Q: The target is the DNA binding domain-containing protein of the methylated-DNA-[protein]-cysteine S-methyltransferase family, from Actinomycetota, or possibly one domain of it: MTLTGSRLSAERSNVSDRSGLTSFEVDVAAVLDQLREGEVVTYGEVAAEAGHPGAARAVGSLLSRLPDAGFCWWRVVTATGRLAPDCEQEQAERLRAEGVEVVDGRVRGLSRYA

The starting binder is an antibody Fv: VH: QVQLQESGPGLVAPSQSLSITCTVSGFSLTDYDVNWVRQPPGKGLEWLGMIEEDGDTYYNSALKSRLSISKDNSKSQVFLKMNSLHTDDTARYYCAREIFGRFLYWGQGTTVTVSS VL: DIVLTQSPASLSASVGETVTITCRASGNLNGNVAWYQQKQGKSPQLLVYYASFLDDGVPSRFSGSGSGTQYSLKINSLQPDDFGSYYCQHVNTTVTFGGGTKLEIK

The two are predicted to dock like this:
């Protein structure tokens, strides 16, 4: 059952191996694992909560590099709500499935962070 | 298509101020960070500073007392100002669009010569 | 502030040789390292990001590696088009470039 089984096994919910992560990557993963369905955070917020304030760019680079490591990468956006450029369509689909409104590549209601 | 173009004064006297404009097209300044990088003749790249999509700025610590970066989102322009010029500030000045530490799109750069 | 020390500052090599350029850091970079190529008179071009990932269209003879405080760019089977300068870069709150390596092809 390659078509249906491949789609199920290709979903990022069935997390691939996290062995070999750096300490920074482990710290970021711990933060992301605390996020619940429908919660959206910024790269800067993830970095600060992981104990690496100012490392928003490193978080973004990590998530764009390791989308298959089982992170809930789709729950992370820029400070203005912009979606990840490499995965915009998939990210929007996942966020909408969690009840998050996405319009023109941006999460609506970013003010809910305040 | 993404383009950045720097426009500057060419020749400036020491102790005066430098103003360079980066005009962008093919993307919105509310969506991407823009960085400033310079390169003295025959030397390496030196990062000067940046402005994030939300307007926050960060600067090279060695130069920050002389630097100011600002932008006008509606005009698609980013501005670099540097005060108290020295001859050592002679360089080619670039602006570059960034995503997550990747400076993929650069302007052609503009040469500024600081000389009496 | 993180300091990047790039070596060698310059090197000459023949077409077909393999070269390695190194970038050492004063602190842990957490893999957030990029490599740029700059040909004379041109703007820098991204080759590698996050230590080891090739940007789209970069030939596979380029490879990046490293962790912690030491990173490398390797160019296999050097071609005439590879002449130019190479810079490592680290990004955190601020950005640092290495001093550069000038590669001359014999």
């Amino acid at each position: 059952m390659t078509l249906t089984g491949s789609r199920l096994s290709a979903e990022r919910s069935n997390v691939s191996d996290r062995s070999g992560l750096t300490s920074f990557e482990v710290d970021v993963a711990a933060v992301l694992d605390q996020l619940r369905e429908g919660e959206v955070v910024t790269y800067g917020e993830v970095a600060a909560e992981a104990g690496h304030p100012g490392a928003a760019r490193a978080v973004g680079s990590l998530l764009s590099r390791l989308p298959d490591a089982g992170f809930c990468w789709w729950r992370v956006v820029t400070a203005t709500g912009r979606l990840a450029p490499d995965c915009e369509q998939e990210q929007a689909e996942r966020l909408r499935a969690e009840g998050v409104e996405v319009v023109d590549g941006r999460v609506r209601g970013l003010s809910r962070y305040a | 298509q993404v383009q950045l173009q720097e426009s500057g004064p060419g020749l400036v006297a020491p102790s005066q101020s430098l103003s360079i404009t980066c005009t962008v097209s093919g993307f919105s300044l509310t969506d991407y960070d823009v960085n400033w990088v310079r390169q003295p003749p025959g030397k390496g790249l030196e990062w000067l500073g940046m402005i994030e999509e939300d307007g926050d700025t960060y600067y090279n610590s060695a130069l920050k007392s002389r630097l100011s970066i600002s932008k006008d989102n509606s005009k698609s322009q980013v501005f670099l100002k540097m005060n108290s010029l020295h001859t050592d500030d002679t360089a080619r000045y670039y602006c570059a669009r960034e995503i997550f530490g990747r400076f993929l799109y650069w302007g052609q750069g503009t040469t500024v010569t600081v000389s009496s | 502030d993180i300091v990047l020390t790039q070596s060698p500052a310059s090197l000459s090599a023949s077409v077909g040789e393999t070269v390695t350029i190194t970038c050492r850091a004063s602190g842990n970079l957490n893999g957030n390292v990029a490599w740029y190529q700059q040909k004379q008179g041109k703007s820098p071009q991204l080759l590698v990001y996050y230590a080891s990932f090739l940007d789209d269209g970069v030939p596979s003879r380029f490879s990046g590696s490293g962790s912690g405080t030491q990173y490398s760019l390797k160019i296999n089977s050097l071609q005439p088009d590879d002449f130019g300068s190479y810079y490592c870069q680290h990004v955190n709150t601020t950005v640092t470039f290495g001093g550069g390596t000038k590669l001359e092809i014999k």

Where do they meet?

A: The heavy chain reaches target Tyr43, Gly60 and Ser61 and forms salt bridges with Arg57 and Arg106. The light chain lies over target Phe24, Glu25, Gly54, Ala58 and Arg65. Antibody residues are marked heavy or light and numbered sequentially along each chain; the others are the target's. Every structure and change in binding here is predicted rather than measured.

Q: The first mutant changes heavy phenylalanine 100 to tyrosine, light serine 52 to aspartate and light valine 95 to isoleucine. The ring rests on Tyr43, Gly60 and Ser61, the serine has no stable contact, and the valine grazes Arg57. True or false: predicted binding weakens.

A: True, and greatly, so the start remains the running best. No reliable pose emerges to explain why.

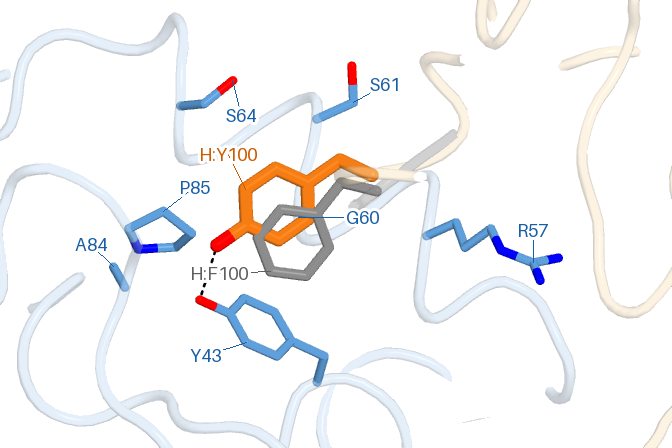
Heavy phenylalanine 100 to tyrosine beside Tyr43, Gly60 and Ser61, with the old side chain gray, the new one orange and target residues blue. The close-ups each come from a single predicted structure, whose polar contacts are dashed; some don't hold up in repeat predictions, and the text doesn't count them.

Q: At two of those positions, would heavy phenylalanine 100 to tryptophan with light serine 52 to aspartate improve on the running best?

A: No, a predicted setback. The placement is uncertain, and neither substitution can be singled out.

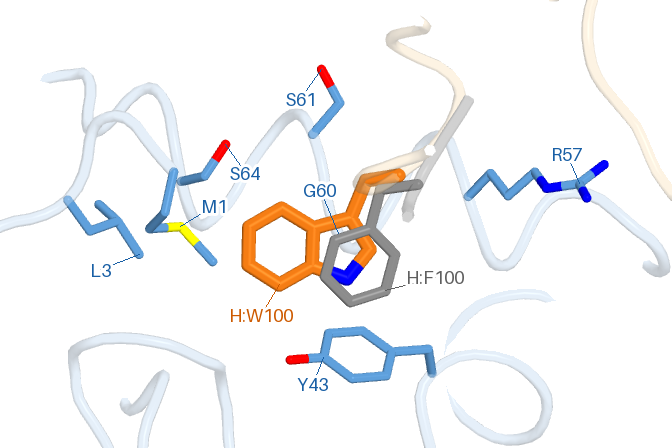
Heavy phenylalanine 100 to tryptophan near target Leu3, Tyr43 and Ser61.

Q: Would heavy phenylalanine 100 to tryptophan help or hurt alongside light threonine 93 to valine? The threonine hydrogen-bonds to the backbone of Gly54.

A: Hurt, by prediction. Valine lacks threonine's hydroxyl, which may matter, but there is no dependable structure to check.

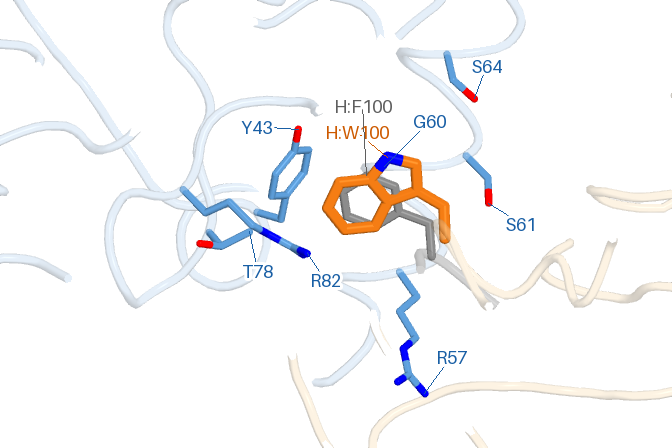
Heavy phenylalanine 100 to tryptophan near target Tyr43, Arg57 and Ser61.

Q: Heavy Ile99 touches Pro85, and the backbone of light Asn92 hydrogen-bonds to Arg57. How does affinity respond to heavy isoleucine 99 to valine with light asparagine 92 to phenylalanine?

A: Predicted affinity rises, making this the running best. The pose shifts, heavy Val99 has no lasting contact, and light Phe92 settles against Phe24, Ala55 and Ala58. Covering that nonpolar patch probably helps, though the substitutions are not separated.

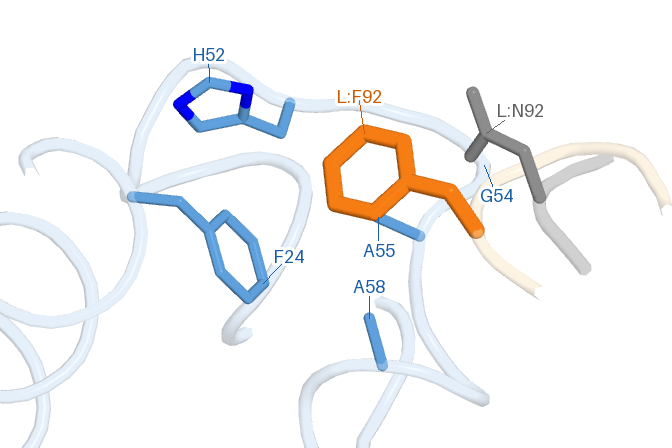
Light asparagine 92 to phenylalanine among target Phe24, Ala55 and Ala58.

Q: Light Tyr50 now meets Ser61, Ser64 and Arg65, and light Phe53 meets Met1 and Thr2. What is the effect of light tyrosine 50 to serine, phenylalanine 53 to asparagine and phenylalanine 92 to tyrosine?

A: Negative, strongly so in the prediction. No clear pose results. Losing two rings and bringing a hydroxyl to a nonpolar patch could each contribute.

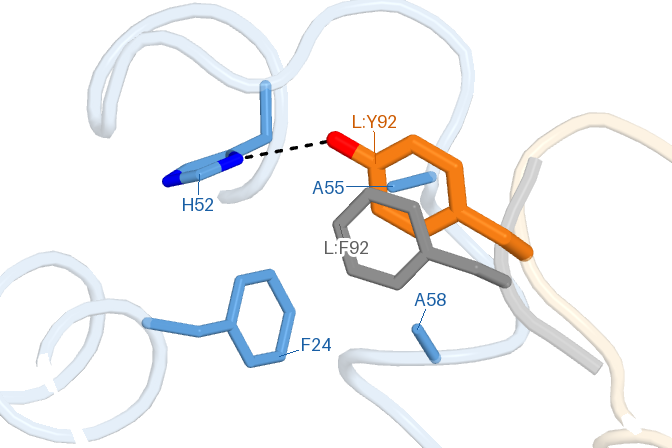
Light phenylalanine 92 to tyrosine near target Phe24, His52 and Ala55.

Q: Heavy Asp31 pairs with Arg106, and heavy Glu98 with Arg57. True or false: heavy aspartate 31 to arginine, heavy glutamate 98 to proline and light phenylalanine 53 to isoleucine together loosen binding.

A: True, predicted binding is much weaker. The geometry is unresolved, but removing two acids that face arginines, and adding a positive charge, plausibly spoils the attraction.

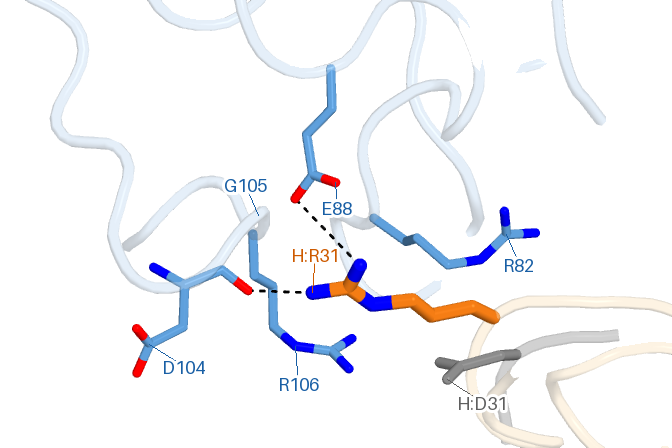
Heavy aspartate 31 to arginine near target Arg82 and Arg106.

Q: Would heavy aspartate 54 to asparagine with heavy phenylalanine 100 to glycine be an improvement? The aspartate touches Ala79, and the ring now covers Tyr43, Arg57, Gly60 and Ser61.

A: No, a large predicted setback, without a trustworthy pose. Glycine presumably leaves the ring's space empty.

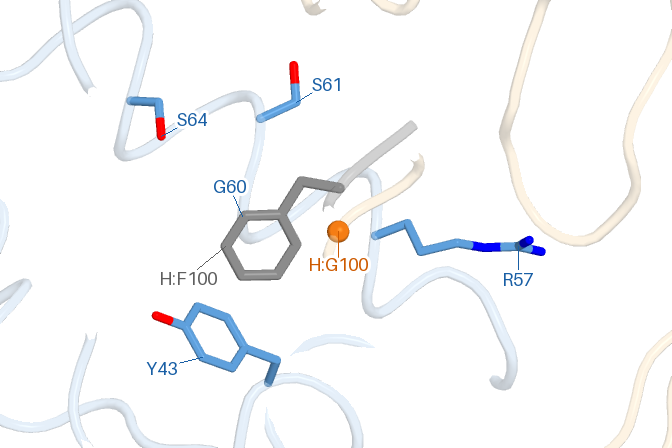
Heavy phenylalanine 100 to glycine near target Tyr43, Gly60 and Ser61.

Q: Would heavy phenylalanine 100 to tryptophan with light threonine 93 to valine help or hurt the current running best? The threonine now lies on Gly54 and Ala55, its backbone bonded to Arg57.

A: Help, the prediction says, and both carry forward. Light Val93 keeps those contacts, while heavy Trp100 leaves Arg57 and adds Thr4, Ser64, Ala84 and Pro85. This same pair hurts the starting design, so the larger ring may need the shifted pose that comes with heavy Val99 and light Phe92.

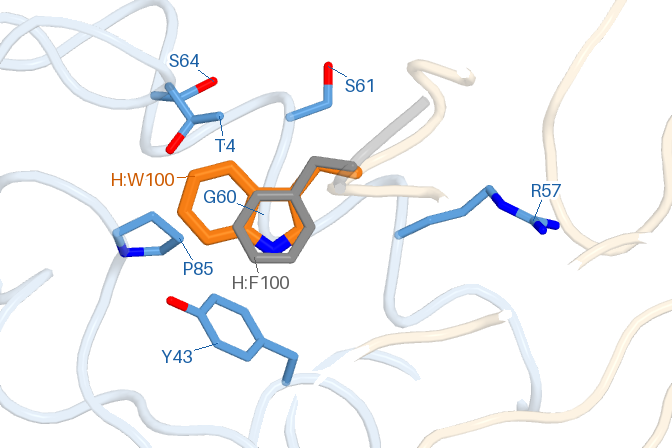
Heavy phenylalanine 100 to tryptophan among target Thr4, Tyr43, Ser64 and Pro85.

Q: Describe the change in affinity from light valine 33 to leucine, serine 52 to aspartate and valine 91 to alanine. Only light Val91 has a consistent contact, with Arg57.

A: Predicted affinity rises, and all three are kept. The pose moves again: light Asp52 forms a salt bridge with Arg7, and light Ala91 eases off Arg57 as heavy Asn35 and Met50 reach it. Either the charge pairing or the extra room could be responsible.

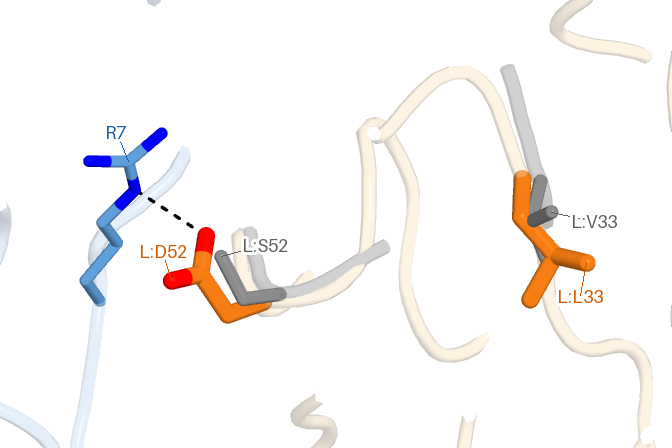
Light serine 52 to aspartate and valine 33 to leucine with target Arg7, the old binder overlaid on the new pose.

Q: What is the effect of light glycine 31 to aspartate, asparagine 32 to glutamate and tyrosine 50 to glycine? The glycine skims Arg65, the asparagine bonds to Ser61 and touches Arg65, and the tyrosine contacts Leu3, Ser64 and Arg65.

A: Positive, as computed, giving a new running best. Light Glu32 keeps the Ser61 bond and forms a salt bridge with Arg65, perhaps using room the tyrosine vacates. Light Asp31 touches Thr22, and light Asn30 gains hydrogen bonds to Thr22 and Ser23. These gains apparently outweigh having both new acids near Glu25.

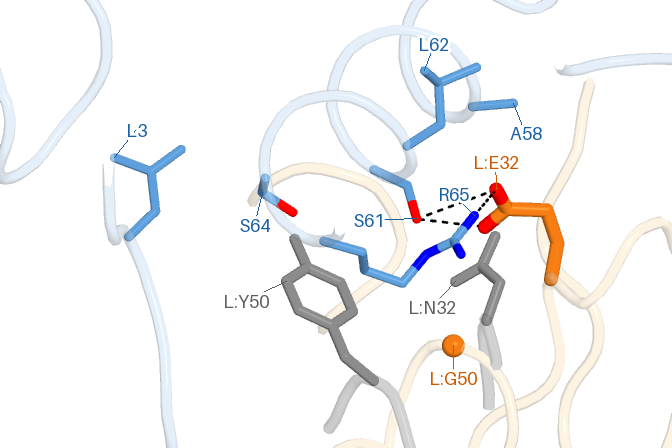
Light asparagine 32 to glutamate and tyrosine 50 to glycine near target Ser61 and Arg65.

Q: Heavy Trp100 stretches from Leu3 across Tyr43 to Pro85, and light Asn30 bonds to Thr22, Ser23 and Phe24. True or false: heavy tryptophan 100 to phenylalanine with light asparagine 30 to tyrosine binds less tightly.

A: False; predicted binding is roughly equal, and the running best stands. Heavy Phe100 gives up Leu3, Ala84 and Pro85. Light Tyr30 loses the hydrogen bonds but lies against Thr22, Phe24 and His52, which may compensate.

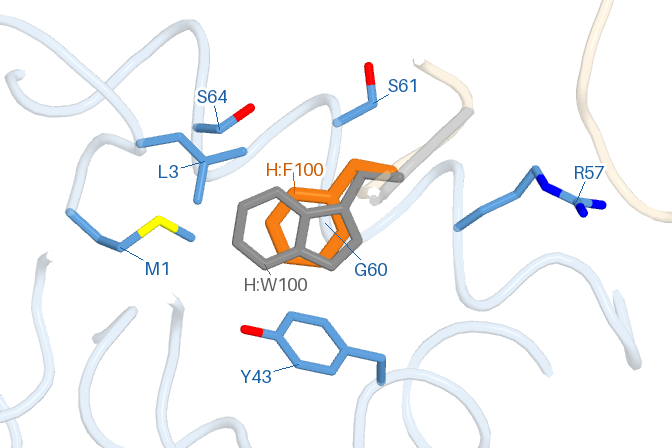
Heavy tryptophan 100 to phenylalanine near target Leu3, Tyr43 and Ser64.

Q: Would light glycine 50 to threonine, leucine 54 to isoleucine and phenylalanine 92 to alanine improve things? The first two brush Arg65 and Ser6 respectively; the ring covers Phe24, His52, Ala55 and Ala58.

A: No, a major predicted setback. Light Thr50 reaches Arg65 and light Ile54 has no firm contact. Light Ala92 retains only its backbone bond to Arg57, so the uncovered patch is the likeliest cause.

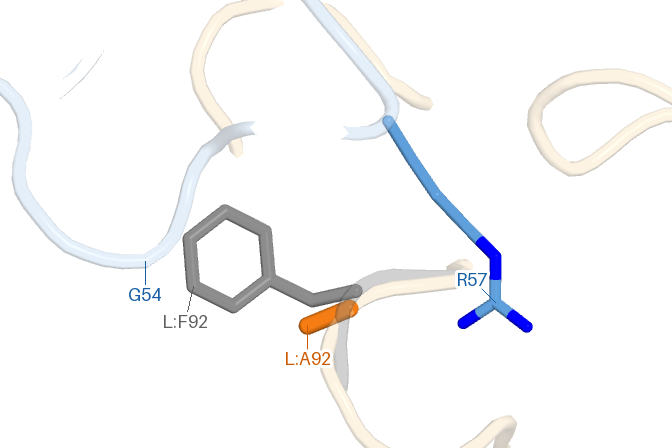
Light phenylalanine 92 to alanine near target Gly54 and Arg57, the old binder overlaid on the new pose.

Q: Would heavy glutamate 98 to isoleucine with light glycine 50 to asparagine help or hurt? The glutamate still pairs with Arg57, and the glycine just reaches Arg65.

A: Hurt badly, by prediction. The pose is uncertain, but both mutants lacking heavy Glu98 do very poorly, suggesting its salt bridge matters.

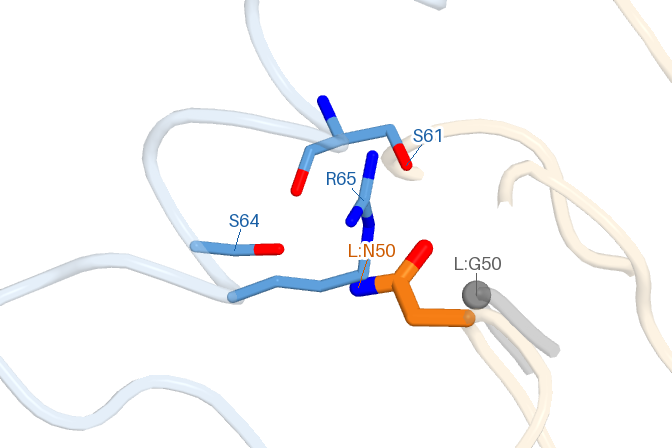
Light glycine 50 to asparagine near target Ser61, Ser64 and Arg65, the mutant overlaid on the earlier pose.

Q: How does affinity change with heavy aspartate 31 to leucine and asparagine 35 to valine? The aspartate bridges Arg82 and Arg106, and the asparagine grazes Arg57.

A: Predicted affinity falls. Heavy Leu31 still touches Arg82 but cannot form salt bridges, a likely cost, and heavy Val35 makes no regular contact.

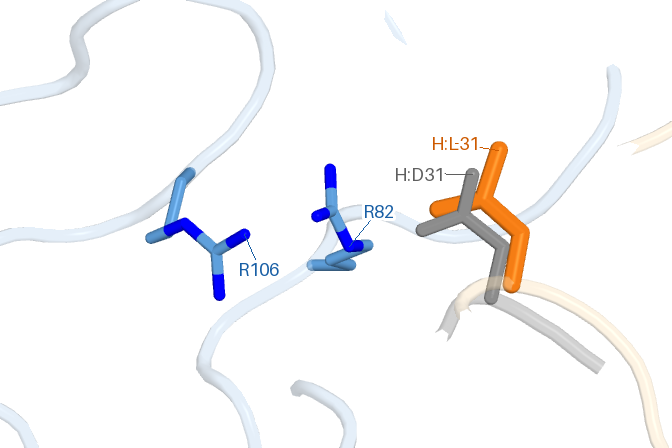
Heavy aspartate 31 to leucine beside target Arg82 and Arg106.

Q: What is the effect of three reversions, heavy tryptophan 100 to phenylalanine, light glutamate 32 to asparagine and light glycine 50 to tyrosine? All three sit along the stretch from Ser61 to Arg65.

A: Negative, as modelled. Light Tyr50 bonds to Glu25, but light Asn32 loses the Arg65 salt bridge and heavy Phe100 covers less. Since the smaller ring is tolerated alongside light Tyr30, the light substitutions seem the more probable cause.

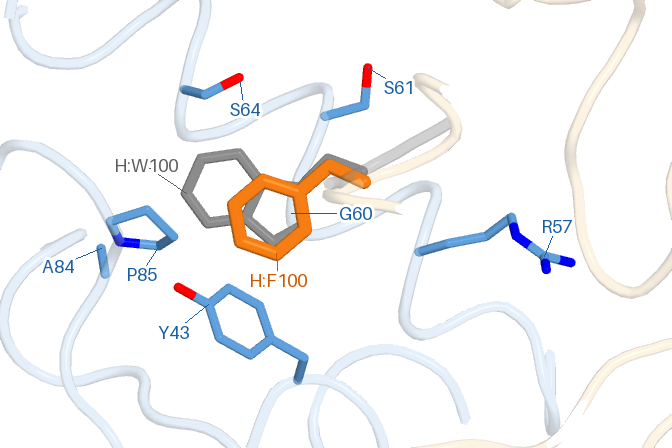
Heavy tryptophan 100 to phenylalanine near target Tyr43, Ala84 and Pro85.

Q: Light Asn30 bonds to Thr22 through Phe24, and light Val93 rests on Gly54 and Ala55. True or false: light asparagine 30 to lysine with valine 93 to histidine weakens binding.

A: True, by a wide predicted margin. Light Lys30 stays in contact but loses the hydrogen bonds, while light His93 adds His52 and Pro53. The mutant with light Tyr30 loses those bonds without a net penalty, so contacts alone don't explain this drop.

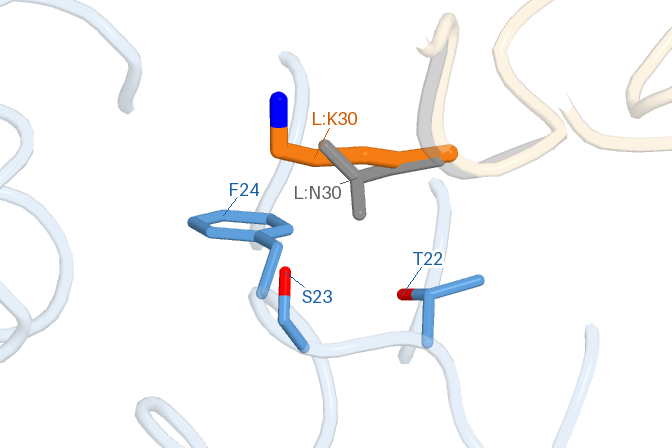
Light asparagine 30 to lysine beside target Thr22, Ser23 and Phe24.

Q: Would heavy aspartate 54 to histidine, beside Ala79, with light phenylalanine 92 to serine, on the Phe24 patch, improve on the running best?

A: No, a setback is predicted. Heavy His54 still meets Ala79, whereas light Ser92 holds only the backbone bond to Arg57, again pointing to the missing ring.

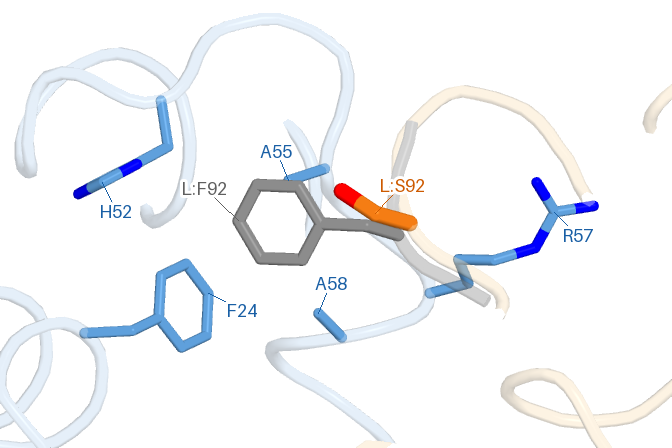
Light phenylalanine 92 to serine near target Phe24, His52 and Ala58.

Q: Would heavy glutamate 53 to leucine, heavy tryptophan 100 to phenylalanine and light tyrosine 49 to isoleucine help or hurt? The glutamate bonds to Thr80, the tryptophan spans Tyr43 and Pro85, and the tyrosine bonds to Thr4 and touches Arg65.

A: They are predicted to hurt. In a shifted pose, heavy Leu53 meets Thr78 and Ala79, heavy Phe100 covers less, and light Ile49 only skims Thr2. The lost hydrogen bonds may contribute.

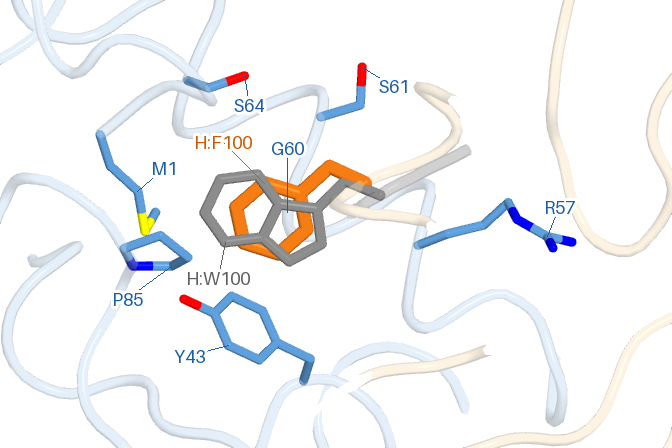
Heavy tryptophan 100 to phenylalanine near target Tyr43, Ser61 and Pro85.

Q: Which design is best overall?

A: The one carrying heavy Val99 and Trp100 with light Asp31, Glu32, Leu33, Gly50, Asp52, Ala91, Phe92 and Val93. Its interface is confidently modelled, and its predicted binding is far better than the start's: VH: QVQLQESGPGLVAPSQSLSITCTVSGFSLTDYDVNWVRQPPGKGLEWLGMIEEDGDTYYNSALKSRLSISKDNSKSQVFLKMNSLHTDDTARYYCAREVWGRFLYWGQGTTVTVSS VL: DIVLTQSPASLSASVGETVTITCRASGNLNDELAWYQQKQGKSPQLLVYGADFLDDGVPSRFSGSGSGTQYSLKINSLQPDDFGSYYCQHAFVTVTFGGGTKLEIK

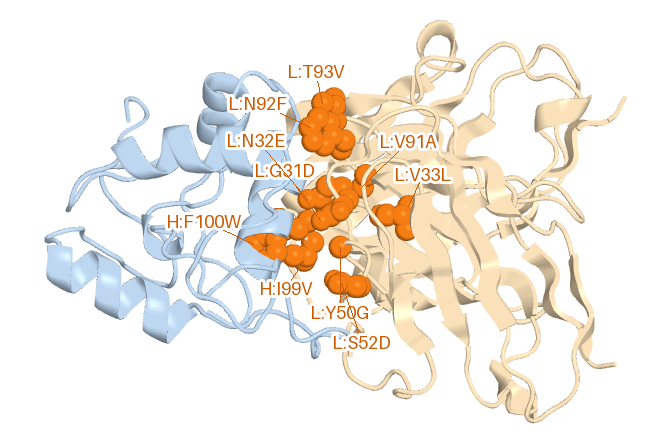
The whole final complex, with the target pale blue, the binder pale orange and side chains that differ from the start as orange spheres.

Q: What does this target want from a binder?

A: The predictions favor two aromatic anchors: phenylalanine at light 92 over Phe24, His52, Ala55 and Ala58, and tryptophan at heavy 100 over Tyr43, Gly60 and Ser61, where phenylalanine can also serve in some settings. They favor acids facing the arginines: heavy Asp31 at Arg82 and Arg106, heavy Glu98 at Arg57, and light Glu32 at Arg65, accompanied by glycine at light 50.

They disfavor replacing either anchor with a small residue, removing those acids, or giving up the hydrogen bonds of heavy Glu53 and light Tyr49. Each preference is inferred from grouped substitutions, and the same substitutions can help in one background and hurt in another.